Q: How can a binder cover a mostly helical surface where tryptophans and aliphatic side chains lie among charged groups that are costly to take out of water? That is the problem posed by this site on a DUF6455 domain-containing protein from Paracoccaceae.

The target sequence is: MIGYVEAPKAWWLTHGMARVAGVSLPRAVTEGWLKRSELARLVSRCQGCACAETCIDWVAHACKDQALPEFCPNKHEIEALAHP

The starting binder, a nanobody, is: EVQLLESGGGEVQPGGSLRLSCAASGFISSDDVMSWYRQAPGKQREWVSTIIIDDLTFYAESVKGRFTISRDNAKNTLYLQMSSLRAEDTAVYYCAKHDMDSRSYSGMVDSWGQGTLVTVKP

A model of the two together, with the target as the first chain:
């Protein structure tokens, strides 16, 4: 909202959501499953996301391999990477 | 623990350039996320720039187009090339290494450097 989130926080949230879904974003990039431009877009969505505080709380309590919440703008893209 | 040591600060005229270095003790992997922060006298520390996966870079709006973050993994060194410097860029600049596997946001910064002073003369 004042929803511009600084990049390190946005990355921490994006990375954390992916880890909940069982996805390593850095590995996805190095193995060719995800382009760097696509990773930048995931981070940019989190930078503009109004739900950062809700996201922080959710990530802190989520179980691994759990379905991502509907409020996450990156849900579908991240979950698609979880299916090998 | 990785130790970070900044260098390259100094006095410069407006419009001038400086290159800051941050040397890390020990190995830095491509998964390590590195950032620059700065703190002007009497103000809170503010984020300047971040690099992830060696070459994906992000910048605060106040520095975009003027600063360039980069890293040299062979030398375990992070850089900040600053150009078109302005008086408002005067600050102590800090290098930071992030732990993106931290369970809490407050634990996200793994290591801080001690800082290097940049003074842009009025």
């Amino acid at each position: 909202m004042i929803g511009y989130v600084e990049a390190p926080k946005a990355w921490w949230l994006t990375h954390g959501m992916a880890r909940v879904a069982g996805v390593s974003l850095p590995r996805a990039v190095t193995e060719g499953w995800l382009k760097r431009s696509e990773l930048a877009r995931l981070v940019s969505r989190c930078q503009g996301c109004a739900c950062a505080e809700t996201c922080i709380d959710w990530v802190a309590h989520a179980c691994k391999d759990q379905a991502l919440p509907e409020f996450c703008p990156n849900k579908h893209e991240i979950e698609a990477l979880a299916h090998p | 623990e990785v130790q970070l040591l900044e260098s390259g600060g100094g006095e410069v005229q407006p419009g001038g350039s400086l290159r800051l270095s941050c040397a890390a003790s020990g190995f830095i992997s491509s998964d390590d996320v590195m950032s620059w922060y700065r703190q002007a006298p009497g103000k809170q520390r503010e984020w300047v720039s971040t690099i992830i996966i060696d070459d994906l870079t992000f910048y605060a709006e106040s520095v975009k187009g003027r600063f360039t973050i980069s890293r040299d993994n062979a030398k375990n060194t992070l850089y900040l090339q600053m150009s078109s410097l302005r008086a408002e860029d005067t600050a102590v600049y800090y290098c930071a290494k992030h732990d993106m596997d931290s369970r809490s946001y407050s634990g996200m910064v793994d290591s801080w450097g001690q800082g290097t002073l940049v003074t842009v003369k009025p």

A: All structures here are computer models, and every effect on binding is predicted from them rather than measured. Numbering runs sequentially along each chain, not by an antibody scheme. Each round alters the parent sequence, meaning the best design so far.

Q: What does Ile53Pro/Ser104Asn do? In the binder's CDR2 loop, Ile53 rests against target Pro26, Val29 and Leu39, while Ser104 in CDR3 grazes target Trp12.

A: The pair ranks far worse than the parent sequence. No reliable binding arrangement emerges, and this round alone cannot show which substitution is responsible.

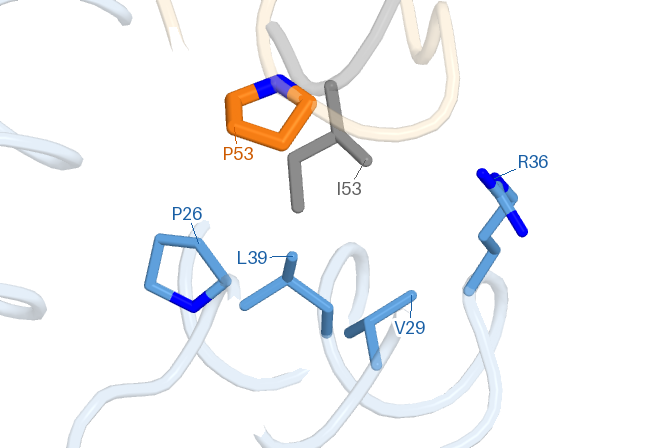
Ile53Pro laid onto the parent's pose, with the old side chain gray, the new one orange, and target Pro26, Val29, Arg36 and Leu39 blue. The close-ups each come from a single predicted structure, whose polar contacts are dashed; the text goes by what most predictions agree on, which may be fewer bonds.

Q: And Ser104Asp, at that glancing contact with target Trp12?

A: The ranking hardly moves, so the parent sequence stays. Aspartate brushes Trp12 just as lightly, which suggests a peripheral position. Binder Arg103 gains a hydrogen bond to the backbone of target Val59, without evident benefit.

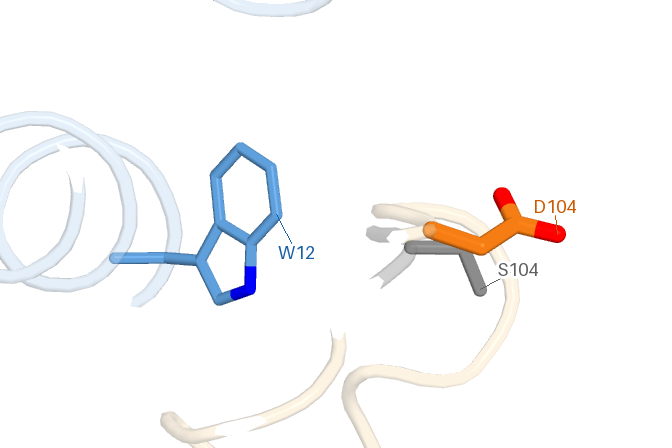
Ser104Asp beside target Trp12.

Q: In CDR2, Leu56 lies against target Leu39 and Ala40, and Phe58 against target Ala7 and Val43. How does Leu56Ile/Phe58Leu fare?

A: It ranks far worse, and the binder cannot be placed with confidence. Both positions remain hydrophobic, so shape may be the issue: isoleucine branches closer to the backbone, and leucine lacks phenylalanine's flat ring. Either or both could matter.

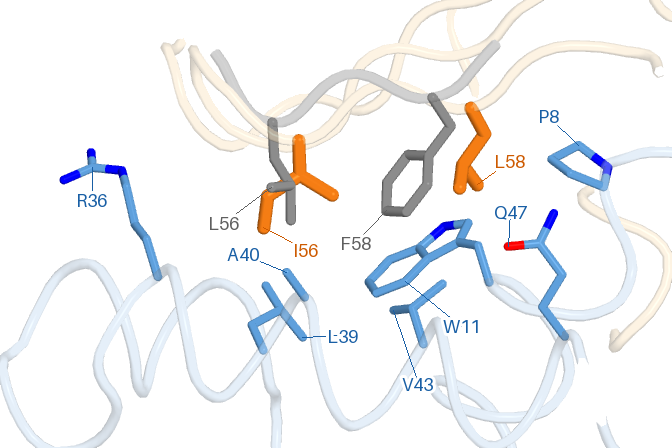
Leu56Ile/Phe58Leu with target Pro8, Trp11, Arg36, Leu39, Ala40, Val43 and Gln47.

Q: What about Ile53Pro alone, replacing the isoleucine that meets target Pro26, Val29 and Leu39?

A: This also ranks far worse, with no dependable pose, so the proline suffices to explain the first round. It probably removes useful nonpolar bulk, and its ring may also distort the CDR2 backbone.

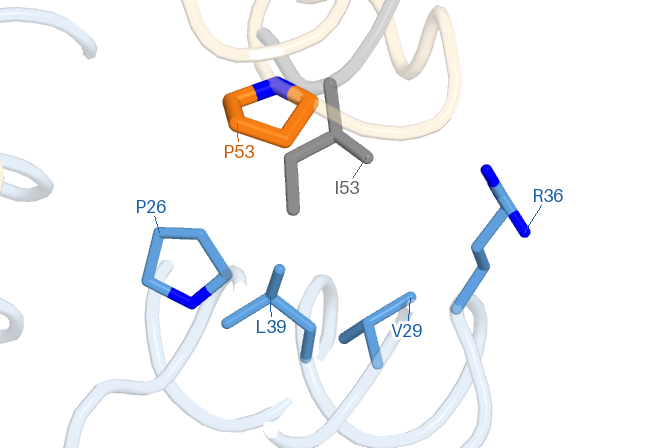
Ile53Pro overlaid on the parent's pose, near target Pro26, Val29, Arg36 and Leu39.

Q: Val33 in CDR1 touches target Trp11. What happens with Val33Leu?

A: It ranks about level with the parent sequence and is not kept. Leucine meets the same tryptophan, so there seems to be room for an extra carbon but no reward for it.

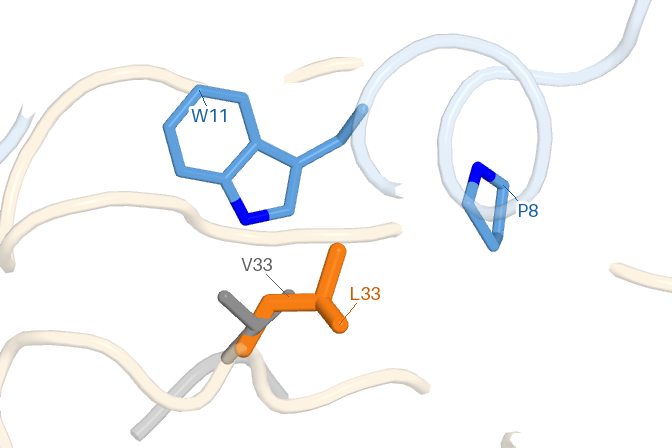
Val33Leu with target Pro8 and Trp11.

Q: How about Thr50Ala/Ile52Asp in CDR2? Thr50 skims target Ala7 and Pro8, and Ile52 leans on target Trp11.

A: The variant ranks far worse, and its placement is uncertain. Putting a carboxylate where a hydrocarbon covers tryptophan is a plausible cause, since the charge would lose water for little return, but the alanine's share cannot be separated out.

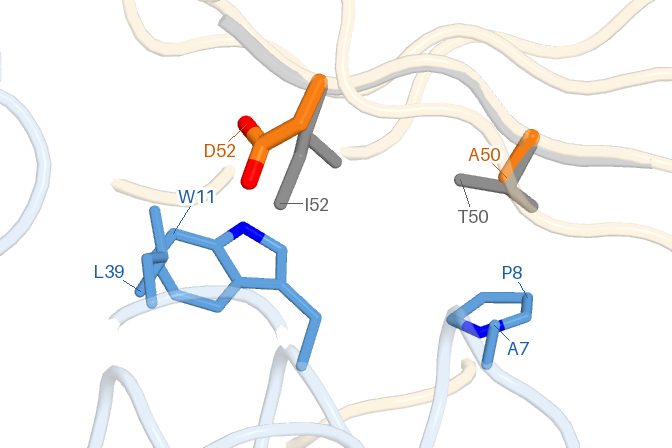
Thr50Ala/Ile52Asp laid onto the parent's pose, with target Ala7, Pro8, Trp11 and Leu39.

Q: Back at the binder serine on the edge of target Trp12, what does Ser104Asn do by itself?

A: The rank is essentially unchanged, and the parent sequence stands. As with aspartate, contact with Trp12 stays marginal and binder Arg103 bonds to the backbone of target Val59. Small polar residues appear interchangeable here.

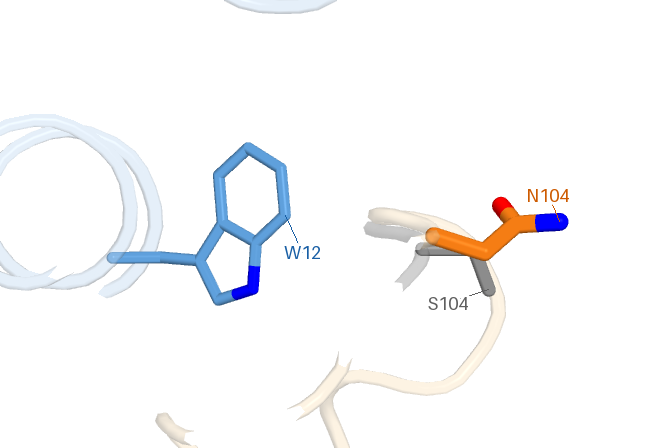
Ser104Asn next to target Trp12.

Q: Binder Phe58 covers target Ala7 and Val43, and Ser102 in CDR3 makes a backbone hydrogen bond with target Trp12. What comes of Phe58Val/Ser102Gln?

A: That combination ranks worse and yields no trustworthy pose. Valine may be too short to stand in for the ring. Still, both Phe58 replacements come with a second substitution, so the case for the ring is only suggestive.

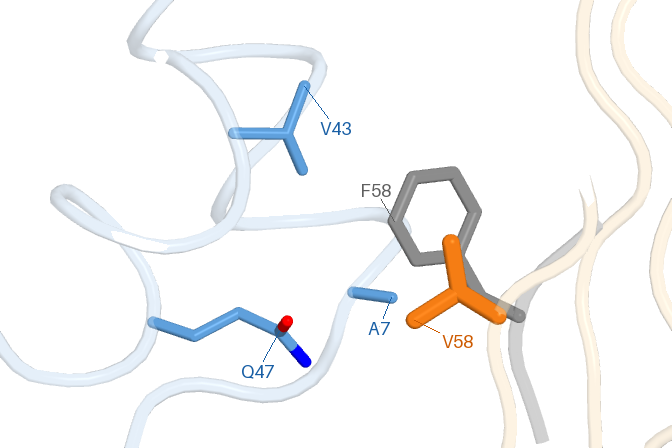
Phe58Val with target Ala7, Val43 and Gln47.

Q: What about Leu56Met, where the leucine sits on target Leu39 and Ala40?

A: It ranks about the same, so leucine stays. Methionine keeps those contacts and also reaches target Arg36. That arginine trades its salt bridge with binder Asp55 for one with binder Asp54, which adds a backbone hydrogen bond to it. The exchange seems roughly even.

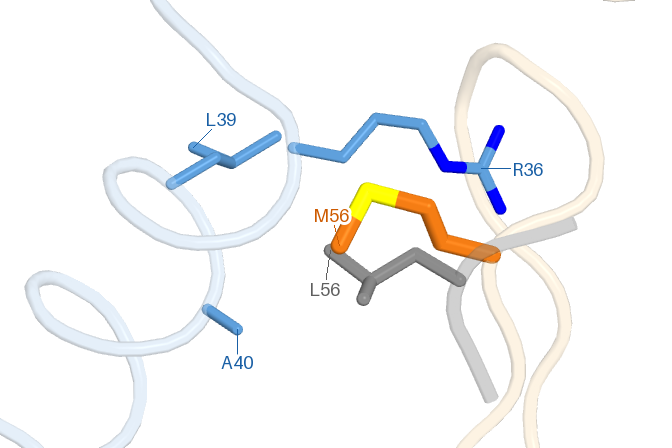
Leu56Met among target Arg36, Leu39 and Ala40.

Q: And Ile53Arg, at the position facing target Pro26, Val29 and Leu39?

A: Arginine ranks worse. The binder adopts a different pose, with Arg53 against target Tyr4. The original nonpolar patch probably suits a long, charged side chain poorly, and both replacements at this position point to the value of isoleucine's fit.

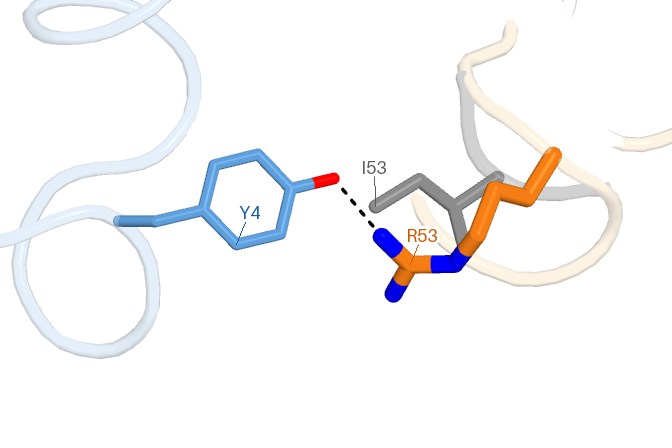
Ile53Arg near target Tyr4, with the old binder laid onto the new pose.

Q: Binder Ser102 has its backbone hydrogen bond with target Trp12, which binder Ser104 only brushes. How does Ser102Asn/Ser104Asp do?

A: It ranks better and becomes the parent sequence. Both new residues keep the old contacts, and the gains lie elsewhere in CDR3: Met100 reaches target Pro8, Asp101 hydrogen-bonds to target His15, and Arg103 bonds to the backbone of target Val59. The loop may be settling differently. Since Ser104Asp alone is neutral, Asn102 probably contributes, though it might need its partner.

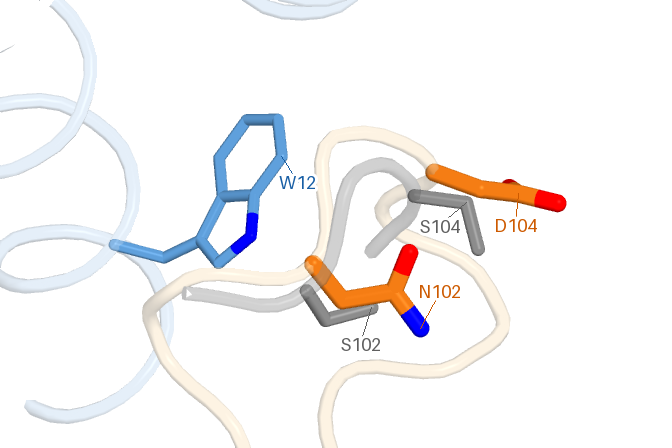
Ser102Asn/Ser104Asp beside target Trp12.

Q: Ser106 in CDR3 has no lasting contact with the target. What does Ser106Pro do to this new parent sequence?

A: It ranks far worse, leaving no credible pose. Lost contacts cannot explain that; perhaps proline restricts the loop in a way this parent cannot accommodate.

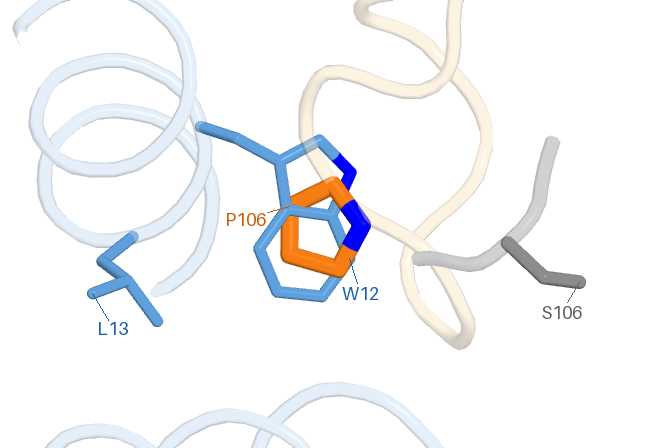
Ser106Pro superimposed on the parent's pose, near target Trp12 and Leu13.

Q: Binder Asp101 hydrogen-bonds to target His15 and forms a salt bridge with target Arg19. What follows from Asp101Leu?

A: The design ranks far worse, and its position on the target is unresolved. Leucine can make neither side-chain interaction, so the likely cost is the loss of a polar anchor for CDR3.

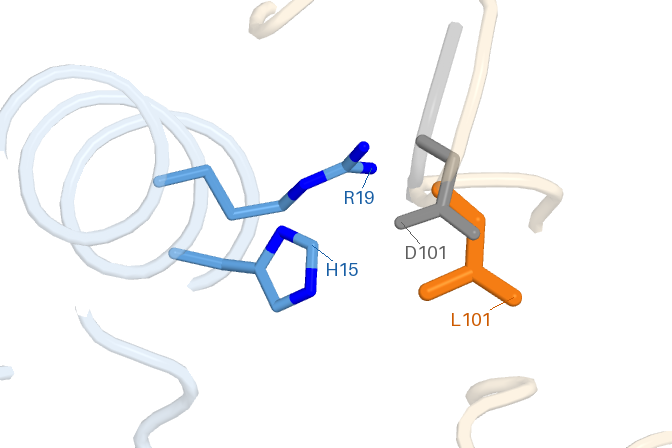
Asp101Leu laid onto the parent's pose, with target His15 and Arg19.

Q: What of Met100Phe? The methionine nestles against target Pro8, Trp11 and Trp12, with a backbone hydrogen bond to target His15.

A: Phenylalanine ranks worse. It retains those contacts and also presses on His15, while binder Asp101 loses its hydrogen bond to that histidine. The rigid ring may crowd a spot that flexible methionine fits more easily.

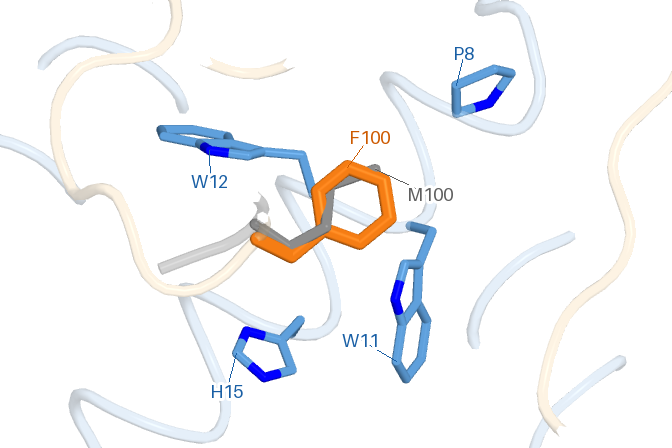
Met100Phe among target Pro8, Trp11, Trp12 and His15.

Q: In the parent sequence, Asp54 of CDR2 makes no consistent target contact. How does Asp54Phe fare?

A: This one ranks better and is carried forward. The phenylalanine lies across target Pro26, Val29, Thr30, Arg36 and Leu39, with a backbone hydrogen bond to Arg36. Elsewhere, binder Val33 meets target Pro8, binder Thr50 meets target Ala7, and binder Tyr37 hydrogen-bonds to target Glu6.

In exchange, binder Asp55 loses its salt bridge with Arg36, and binder Met100 gives up its contact with target Trp11 and its backbone bond to target His15. Covering the largely nonpolar patch apparently outweighs those losses.

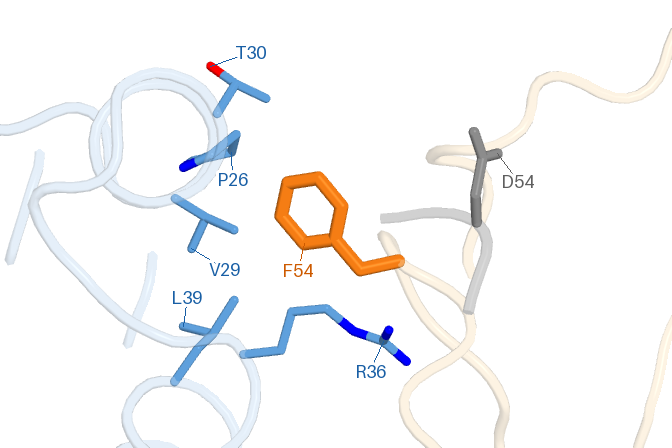
Asp54Phe with target Pro26, Val29, Thr30, Arg36 and Leu39.

Q: Binder Ser106 still has no regular partner on the target. What does Ser106Pro do with Phe54 present?

A: Now it ranks better, and it joins the parent sequence. Proline sits against target Trp12 and Ile56. Binder Arg103 gains contact with Trp12 as binder Tyr105 loses it, binder Tyr37 settles against target Glu6, and binder Trp47 leaves target Pro8.

Only Asp54Phe distinguishes this round from the earlier proline round. Possibly the phenylalanine shifts or steadies the binder enough for a stiffer CDR3 to fit.

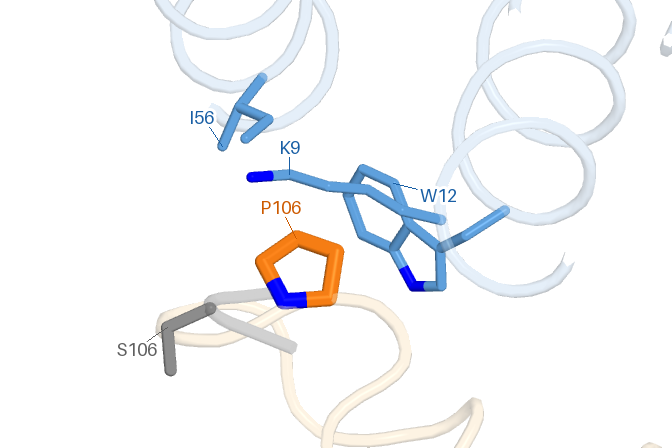
Ser106Pro with target Lys9, Trp12 and Ile56, the old binder laid onto the new pose.

Q: Which design comes out best overall?

A: The one carrying Asp54Phe/Ser102Asn/Ser104Asp/Ser106Pro. It ranks far better than the start, and its interface is predicted with confidence.

Its sequence is: EVQLLESGGGEVQPGGSLRLSCAASGFISSDDVMSWYRQAPGKQREWVSTIIIFDLTFYAESVKGRFTISRDNAKNTLYLQMSSLRAEDTAVYYCAKHDMDNRDYPGMVDSWGQGTLVTVKP

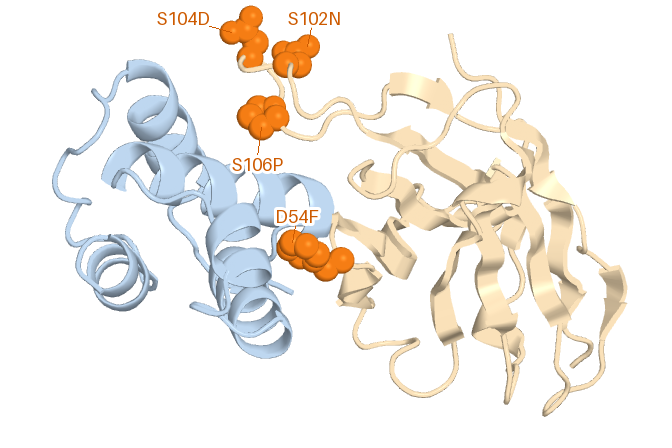
The whole final complex, with the target pale blue, the binder pale orange, and side chains that differ from the start as orange spheres.

Q: So what does this target want from a binder?

A: The predictions favor a broad hydrophobic face on CDR2. Its Ile52 and Ile53 cover target Trp11, Phe54 fills the patch around target Pro26 and Val29, and Leu56 and Phe58 follow the target helix from Arg36 to Val43. Methionine is tolerated at binder position 56, as is leucine at 33. Framework Tyr37 and Trp47 meet the region around target Glu6.

In CDR3, they favor flexible Met100 over phenylalanine, asparagine at 102 paired with aspartate at 104, and proline at 106 against target Trp12 and Ile56, but that proline only in the design with Phe54. Aspartate is preferred to leucine at 101 where the two are compared, although its contacts are not among those of the final interface.

They disfavor proline or arginine at binder position 53. Less certainly, because the evidence comes from paired substitutions, they also disfavor a charge at 52 and smaller aliphatic side chains at 58.